A methionine, set in a strand beside a tryptophan and a proline, marks the site considered here on a thiol-disulfide isomerase/thioredoxin from Microbacteriaceae. The binder is a 65-residue helical miniprotein. All structures and binding outcomes described are computational predictions, and none comes from an assay.

Target sequence: MKRLSTIALTAALGLLLTGCTGTLGGADALPDALSDGAGASDAVVSESVPAPKFTAALTDGTVVASEELFTGRVSLVQFMASWCTQCEEQSRLVVETAERYGDDVQVVFVGSDSDDPDDLQAFLRDNASGVPVVIDPDGSIFQRYAVAEPPVTAVIDAGGGIVRMWPGGASQEQLDTELDGLLG

Starting binder: MLSKKDYEEIYFEYFVMYIRMFFKLEENNDSDSGGDSSDDEETEEYIKRLFRYIRILQRLIKRAQ

The two are predicted to dock like this:
């Protein structure tokens, strides 16, 4: 079962050299994924993946299961922390966007394991009053969702499938485009 | 050359691969599909590599405004 891992590693290194000093770092080490990214990605836009499962407490102590939390309605999921400056505007945008879609869209926040409970409560009062917030006490939820740092905004369809992840947050246009497509 | 939208699409492809590999790791632990700890180590190493690429893409997206 080594074939897939070996091929991916070798391919990533092999194409870095063609774009040498004229390209940005990091992402240039992924040439197989980038070889025709502008064209090929259009065909895969509808791809989704089941949301990773968890059981966790909300800030009010209620225990929820992700399968129950993320099915039945479209969810805007905001990975955030109170100390994250960019999270203020993104959190308000996400809440305001969901309000425009009414009962068809819910908002769920996932709070960083490094957040202080009092700071989190103050943040929520100012930016996202009434939003359910999942506590991630050991960082495992951030890790399972590949969230390196907040903000990250996700769209989860009513079947529990992740259809979009935006590191750094989403624009209003991006949110509207995805929600309109899902709710049609 | 690549736009922010291009990087966001590539990010999502790597995100999907990452999630699927985690499910694969969990499936192996639940079943007797090998019981070989070296296969789990290879999968974990691949997941770590995917996460490094995901972090790089996240930084590029954030700097692209």
């Amino acid at each position: 079962m080594k074939r897939l891992s070996t091929i991916a590693l070798t391919a990533a290194l092999g194409l870095l050299l063609t774009g040498c000093t004229g390209t940005l770092g990091g992402a240039d080490a992924l040439p197989d994924a980038l070889s025709d990214g502008a064209g090929a990605s259009d065909a895969v836009v509808s791809e989704s993946v089941p949301a990773p499962k968890f059981t966790a407490a909300l800030t009010d102590g209620t225990v929820v299961a992700s399968e129950e939390l993320f099915t039945g309605r479209v969810s805007l999921v905001q990975f955030m922390a109170s100390w994250c400056t960019q999270c203020e505007e993104q959190s308000r945008l996400v809440v305001e966007t969901a309000e425009r879609y009414g009962d068809d869209v819910q908002v769920v926040f996932v709070g960083s394991d490094s957040d202080d409970p009092d700071d989190l409560q103050a943040f929520l009062r100012d930016n996202a009053s009434g939003v359910p917030v999942v506590i991630d006490p050991d960082g495992s939820i951030f890790q399972r969702y590949a969230v390196a740092e907040p903000p990250v905004t996700a769209v989860i369809d009513a079947g529990g499938g992740i259809v979009r992840m935006w590191p750094g947050g989403a624009s209003q246009e991006q949110l509207d485009t995805e929600l309109d497509g899902l709710l049609g | 050359m690549l736009s922010k939208k291009d990087y966001e699409e590539i990010y999502f492809e790597y995100f999907v691969m990452y999630i699927r590999m985690f499910f694969k790791l969990e499936e192996n632990n639940d079943s007797d599909s090998g019981g070989d700890s070296s296969d789990d180590e290879e999968t974990e190493e691949y997941i770590k590599r995917l996460f490094r690429y995901i972090r790089i893409l996240q930084r590029l997206i954030k700097r692209a405004q």

That methionine is the target's Met165, which meets Tyr11, Phe12 and Phe15 of the binder's first helix. This helix continues past the target's Val49, Pro50 and Arg144, while the second lies against the target's Ala146, Ala148, Glu149 and Pro167. Each step makes substitutions in the working design, the best binder so far, and is judged against it.

In the first step, p.Phe15Tyr + p.Glu42Lys is predicted to shift binding very unfavorably. The binder's Phe15 sits among the target's Tyr145, Ala146, Ile162 and Met165. Tyrosine keeps these neighbors and hydrogen-bonds to the Tyr145 backbone, but the binder moves, and its Tyr18 and Gln58 lose their backbone hydrogen bonds. Position 42 makes no lasting contact, so the likelier cause is a hydroxyl that fits this largely nonpolar pocket poorly.

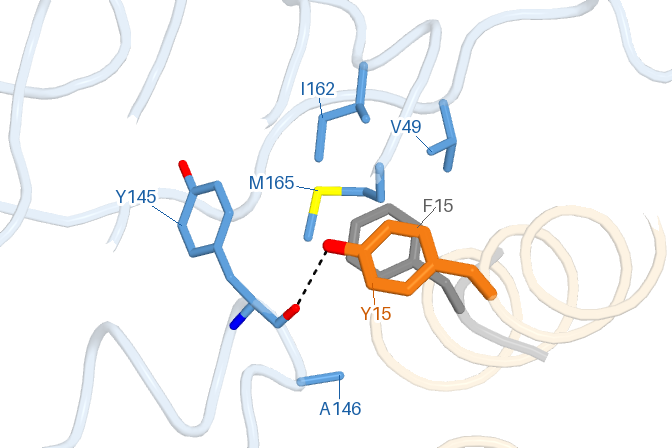
The p.Phe15Tyr substitution near Tyr145, Ala146, Ile162 and Met165, with the old side chain gray, the new one orange and target residues blue. Here and below, any dashes link polar atoms that lie close in one sampled model; the text goes by what most predictions agree on, which may be fewer bonds.

For p.Tyr14Asn + p.Phe15Ile, predicted affinity is severely compromised. The binder gives up the ring that rests on the target's Leu30 and the one beside Met165. No reliable bound arrangement emerges, so the new contacts are unknown and either loss could be responsible.

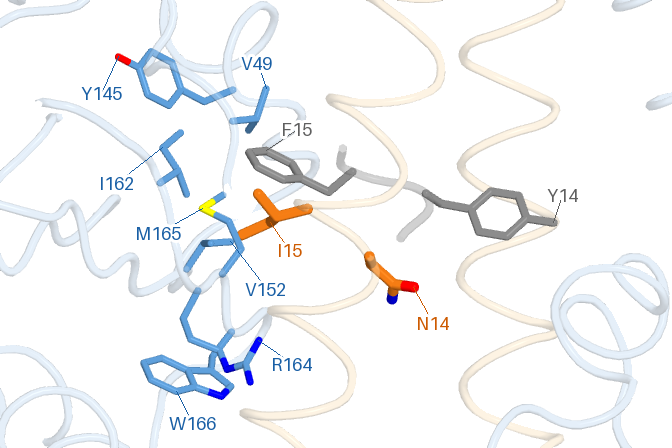
The p.Tyr14Asn + p.Phe15Ile variant laid onto the earlier pose, near the target's Tyr145, Ile162 and Met165.

Under p.Phe23Tyr + p.Glu26Asp, modelled binding is essentially unaffected. The binder's Tyr23 still lies on the target's Pro50 and adds hydrogen bonds to the backbone of Pro50 and Ala51, while the shorter Asp26 keeps the salt bridge to the target's Arg144. The added bonds bring no net gain, and the starting sequence stays.

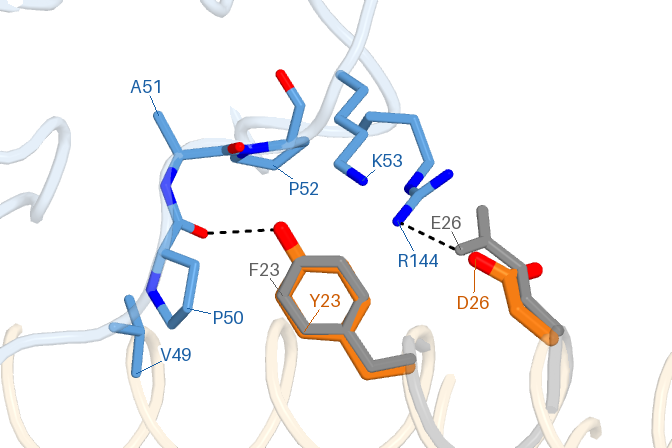
The p.Phe23Tyr + p.Glu26Asp substitutions near the target's Pro50, Ala51 and Arg144.

Next to the working design, the p.Glu42Trp + p.Phe51Gln variant is expected to bind worse. Position 42 again has no persistent partner. On the second helix, Phe51 covers the target's Ala146 and Ala148, whereas glutamine only grazes the target's Gln143. The binder resettles, gaining some first-helix contacts but losing the hydrogen bond from its Gln58. A polar amide is probably a poor substitute for a ring over these small methyl groups.

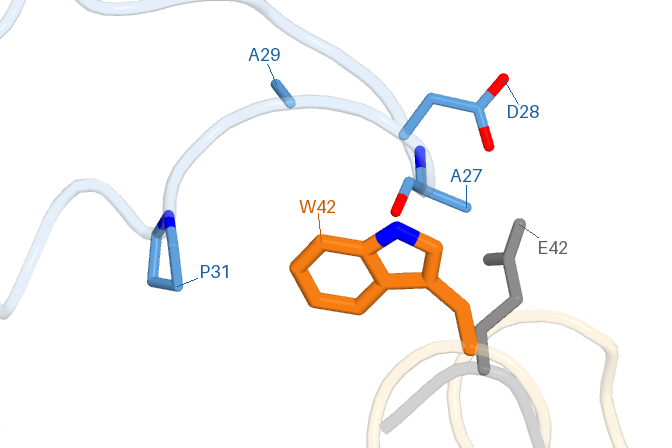
The p.Glu42Trp substitution near the target's Ala27, Asp28 and Pro31, with the old binder laid onto the new pose.

The computed interaction suffers greatly with p.Glu9Leu + p.Phe12Lys. The binder's Glu9 is marginal to the interface, but its Phe12 spans the target strand from Ile162 to Met165. Lysine leaves that strand for the target's Val45 and puts a positive charge near Arg144's fellow cation on the target, Arg164. The binder's Glu8 also loses the target's Trp166 and Gln174. Lost packing and charge repulsion together offer a plausible explanation.

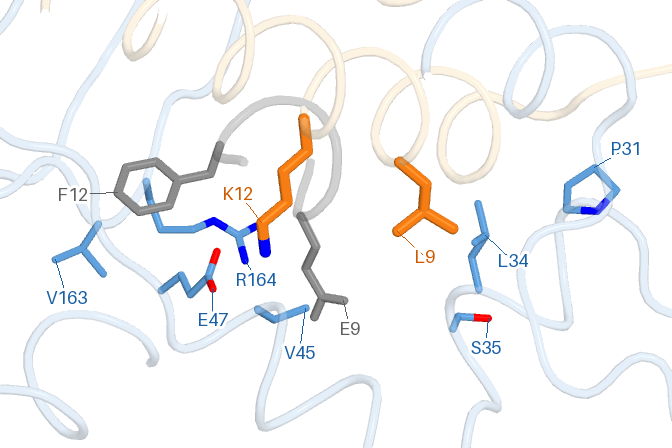
The p.Glu9Leu + p.Phe12Lys substitutions, with the target's Val45, Val163 and Arg164.

Placed in the working design, p.Ile19Tyr + p.Leu57Val shifts predicted binding sharply for the worse. The binder's Ile19 fits against the target's Val49 and Pro52. Tyrosine keeps both and reaches Pro50, but the binder's Phe23 loses that proline as the pose changes. The larger ring may crowd the site, although Val57, which does not engage the target, could instead weaken the binder's own fold.

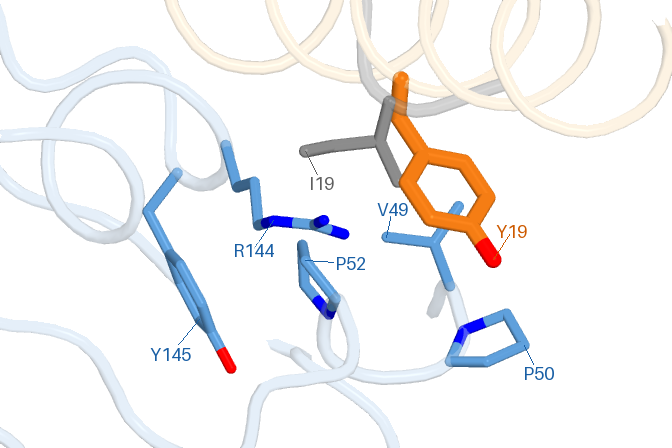
The p.Ile19Tyr substitution beside the target's Val49, Pro50 and Pro52.

Expected affinity is heavily compromised by p.Tyr7Met + p.Tyr11Val, and the complex cannot be modelled with confidence. The binder's Tyr7 has no stable target contact, whereas its Tyr11 rests on the target's Met165 and Pro167. Aromatic rings pair well with methionine and proline, and a short valine probably cannot cover that surface.

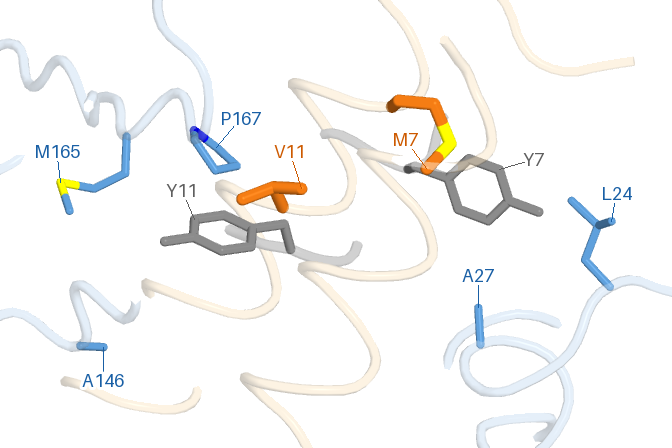
The p.Tyr7Met + p.Tyr11Val variant laid onto the earlier pose, near the target's Met165 and Pro167.

With p.Phe12Ile + p.Phe23Trp, predicted binding is worse. The binder's Trp23 extends from the target's Pro50 to Pro52 and Lys53 and gains a backbone hydrogen bond, but its Ile12 merely brushes Met165. As with lysine at position 12, the binder's Glu8 loses its partners and its Phe15 leaves the target's Tyr145. The recurrence suggests that Phe12 holds this part of the helix in place, and that hydrophobicity alone is insufficient.

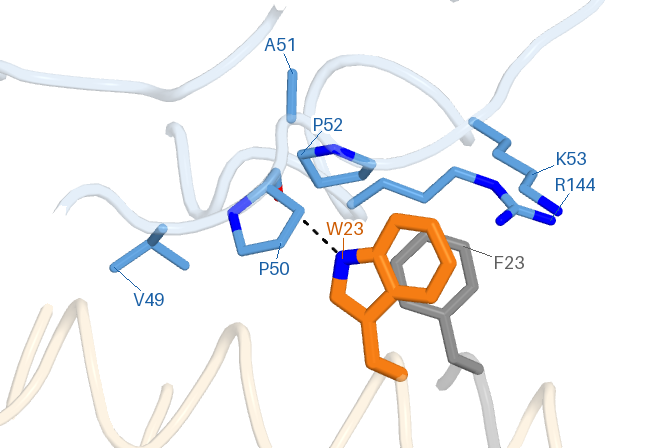
The p.Phe23Trp substitution near the target's Pro50, Pro52 and Lys53.

The p.Phe23Leu + p.Tyr46Met variant is predicted to bind about as well as the working design and is not retained. The binder's Leu23 preserves the contact with the target's Pro50, and position 46 stays out of the interface. This proline apparently accepts an aliphatic partner as well as a ring.

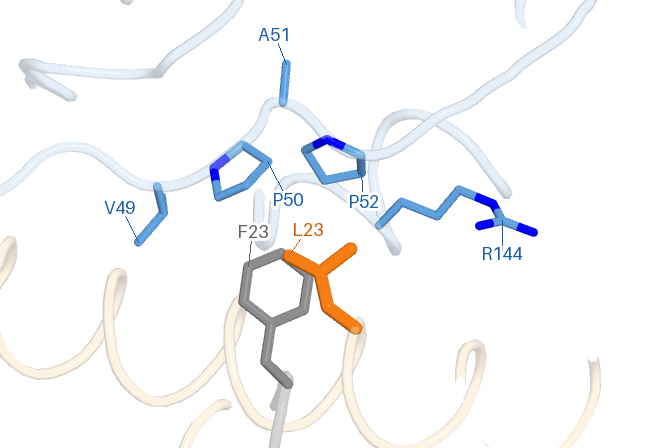
The p.Phe23Leu substitution beside the target's Pro50 and Pro52.

The modelled interaction benefits from p.Glu9Asn + p.Phe22Trp. The binder's Phe22 lies against the target's Arg144, and the broader tryptophan covers Gln143 as well. Asn9 gives up a glancing contact with the target's Ser41. An indole suits the flat polar ends of arginine and glutamine, which may explain the gain, though removing the charge at position 9 could contribute. Both substitutions enter the working design.

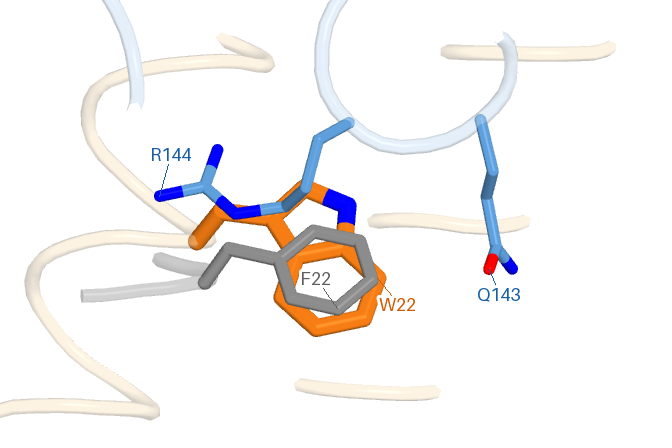
The p.Phe22Trp substitution with the target's Gln143 and Arg144.

Introducing p.Ile10Glu + p.Tyr46Leu shifts computed binding very unfavorably and leaves no dependable pose. Neither binder position has a steady hold on the target beforehand, so contacts do not explain the result. A charge replacing isoleucine might disturb the binder's own packing.

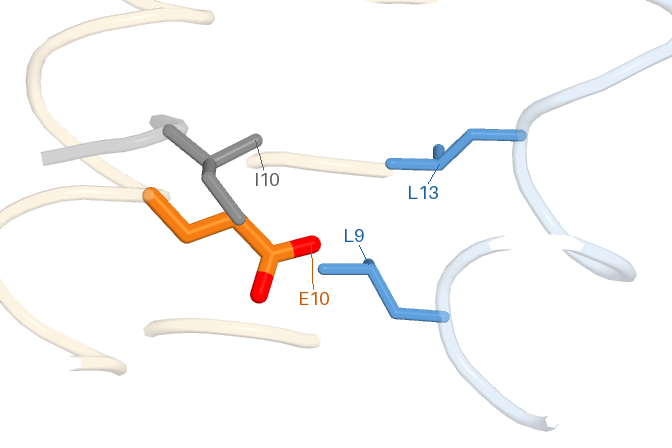
The p.Ile10Glu substitution laid onto the earlier pose, near the target's Leu9 and Leu13.

For p.Glu44Gln + p.Gln58Arg, predicted affinity is improved. The binder's Gln58 hydrogen-bonds to the backbone of the target's Glu149 and touches Pro167. Arginine keeps the proline, lies along Glu149 and forms a salt bridge with it, although the binder's Ile54 slips off Ala146. Position 44 remains away from the target, so the new charge pair is the more probable source of the gain. Both substitutions are carried forward.

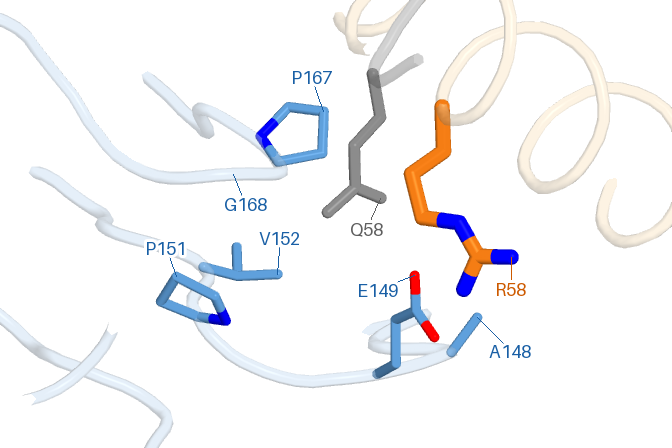
The p.Gln58Arg substitution with the target's Glu149 and Pro167.

Under p.Glu8Gln + p.Tyr14Asn, expected binding is far worse, and no credible complex is obtained. The binder's Glu8 lies on the target's Trp166 and hydrogen-bonds to Gln174, a bond that a neutral amide might weaken. Its Tyr14 no longer has a regular target partner, yet both variants carrying Asn14 lose a defined pose. Asparagine favors helices poorly and may be the shared cause, but it is never tested alone.

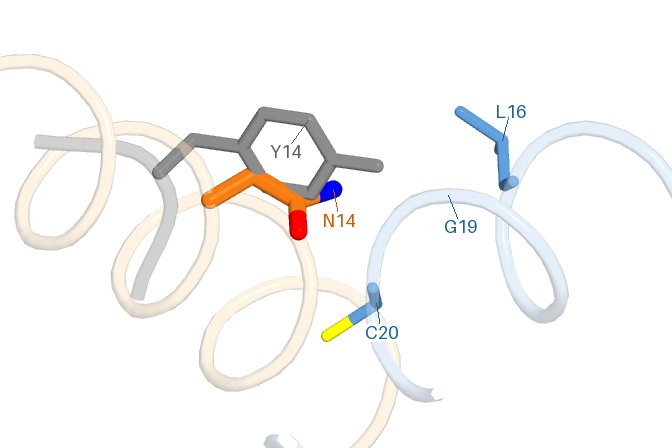
The p.Tyr14Asn substitution laid onto the earlier pose, near the target's Leu16, Gly19 and Cys20.

Compared with the working design, the p.Asp6Gln + p.Ile10Met variant is predicted to bind about equally well and is set aside. The binder's position 6 remains without a partner, while its Met10 picks up the target's Leu34, outside the main site. Tolerance of methionine, unlike the earlier glutamate variant, is consistent with a preference for a nonpolar residue here.

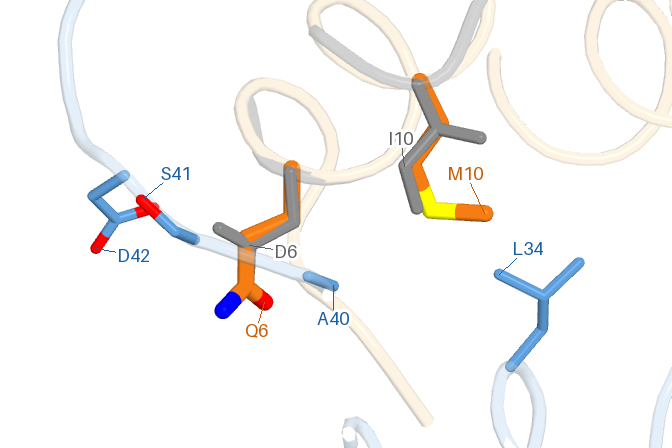
The p.Asp6Gln + p.Ile10Met substitutions near the target's Leu34 and Ser41, with the old binder laid onto the new pose.

The computed interaction is largely unaffected by p.Arg20Trp + p.Tyr53Ala, which is not adopted. At binder position 20, a salt bridge to the target's Glu47 gives way to packing on Val49 and Pro50. Ala53 loses the tyrosine's contact with the target's Leu16, and the binder's Arg58 gains a hydrogen bond to the target's Pro151 backbone. These changes may offset one another, or each may matter little.

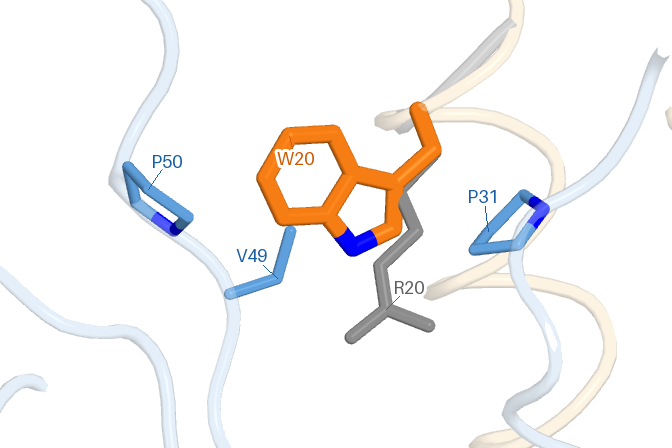
The p.Arg20Trp substitution near the target's Val49 and Pro50, with the old binder laid onto the new pose.

The best design overall is therefore p.Glu9Asn + p.Phe22Trp + p.Glu44Gln + p.Gln58Arg. It has a confidently modelled interface and is predicted to bind far better than the starting binder.

Final binder: MLSKKDYENIYFEYFVMYIRMWFKLEENNDSDSGGDSSDDEETQEYIKRLFRYIRILRRLIKRAQ

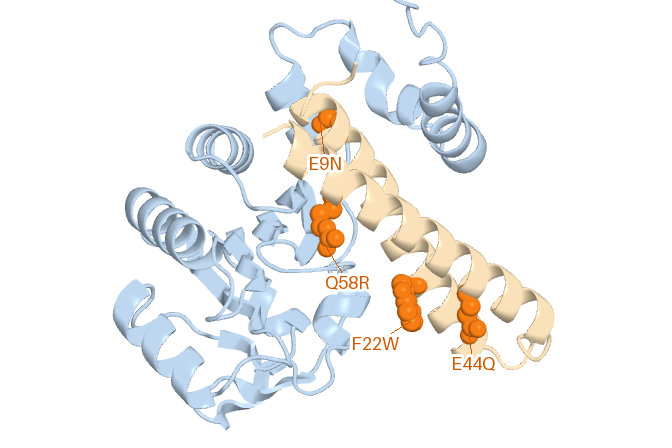
The whole final complex, with the target pale blue, the binder pale orange and side chains that differ from the start as orange spheres.

With the caution that every substitution is tested as part of a pair, the predictions favor an aromatic core of binder Tyr11, Phe12 and Phe15 around the target's Met165. They also favor a compact Ile19 against the target's Val49 and Pro52, Phe51 over its paired alanines, and retention of the binder's Glu8 and Tyr14. Gains appear at the margins, with tryptophan at 22 over the target's Gln143 and Arg144, and arginine at 58 against its Glu149. Binder positions 20, 23 and 26 allow more latitude, with a salt bridge or packing at 20, an aromatic or leucine at 23, and either acid at 26. The changes to avoid are smaller side chains in the aromatic core, a hydroxyl at 15, a positive charge at 12, a bulky ring at 19, and polar replacements at 10, 14 or 51.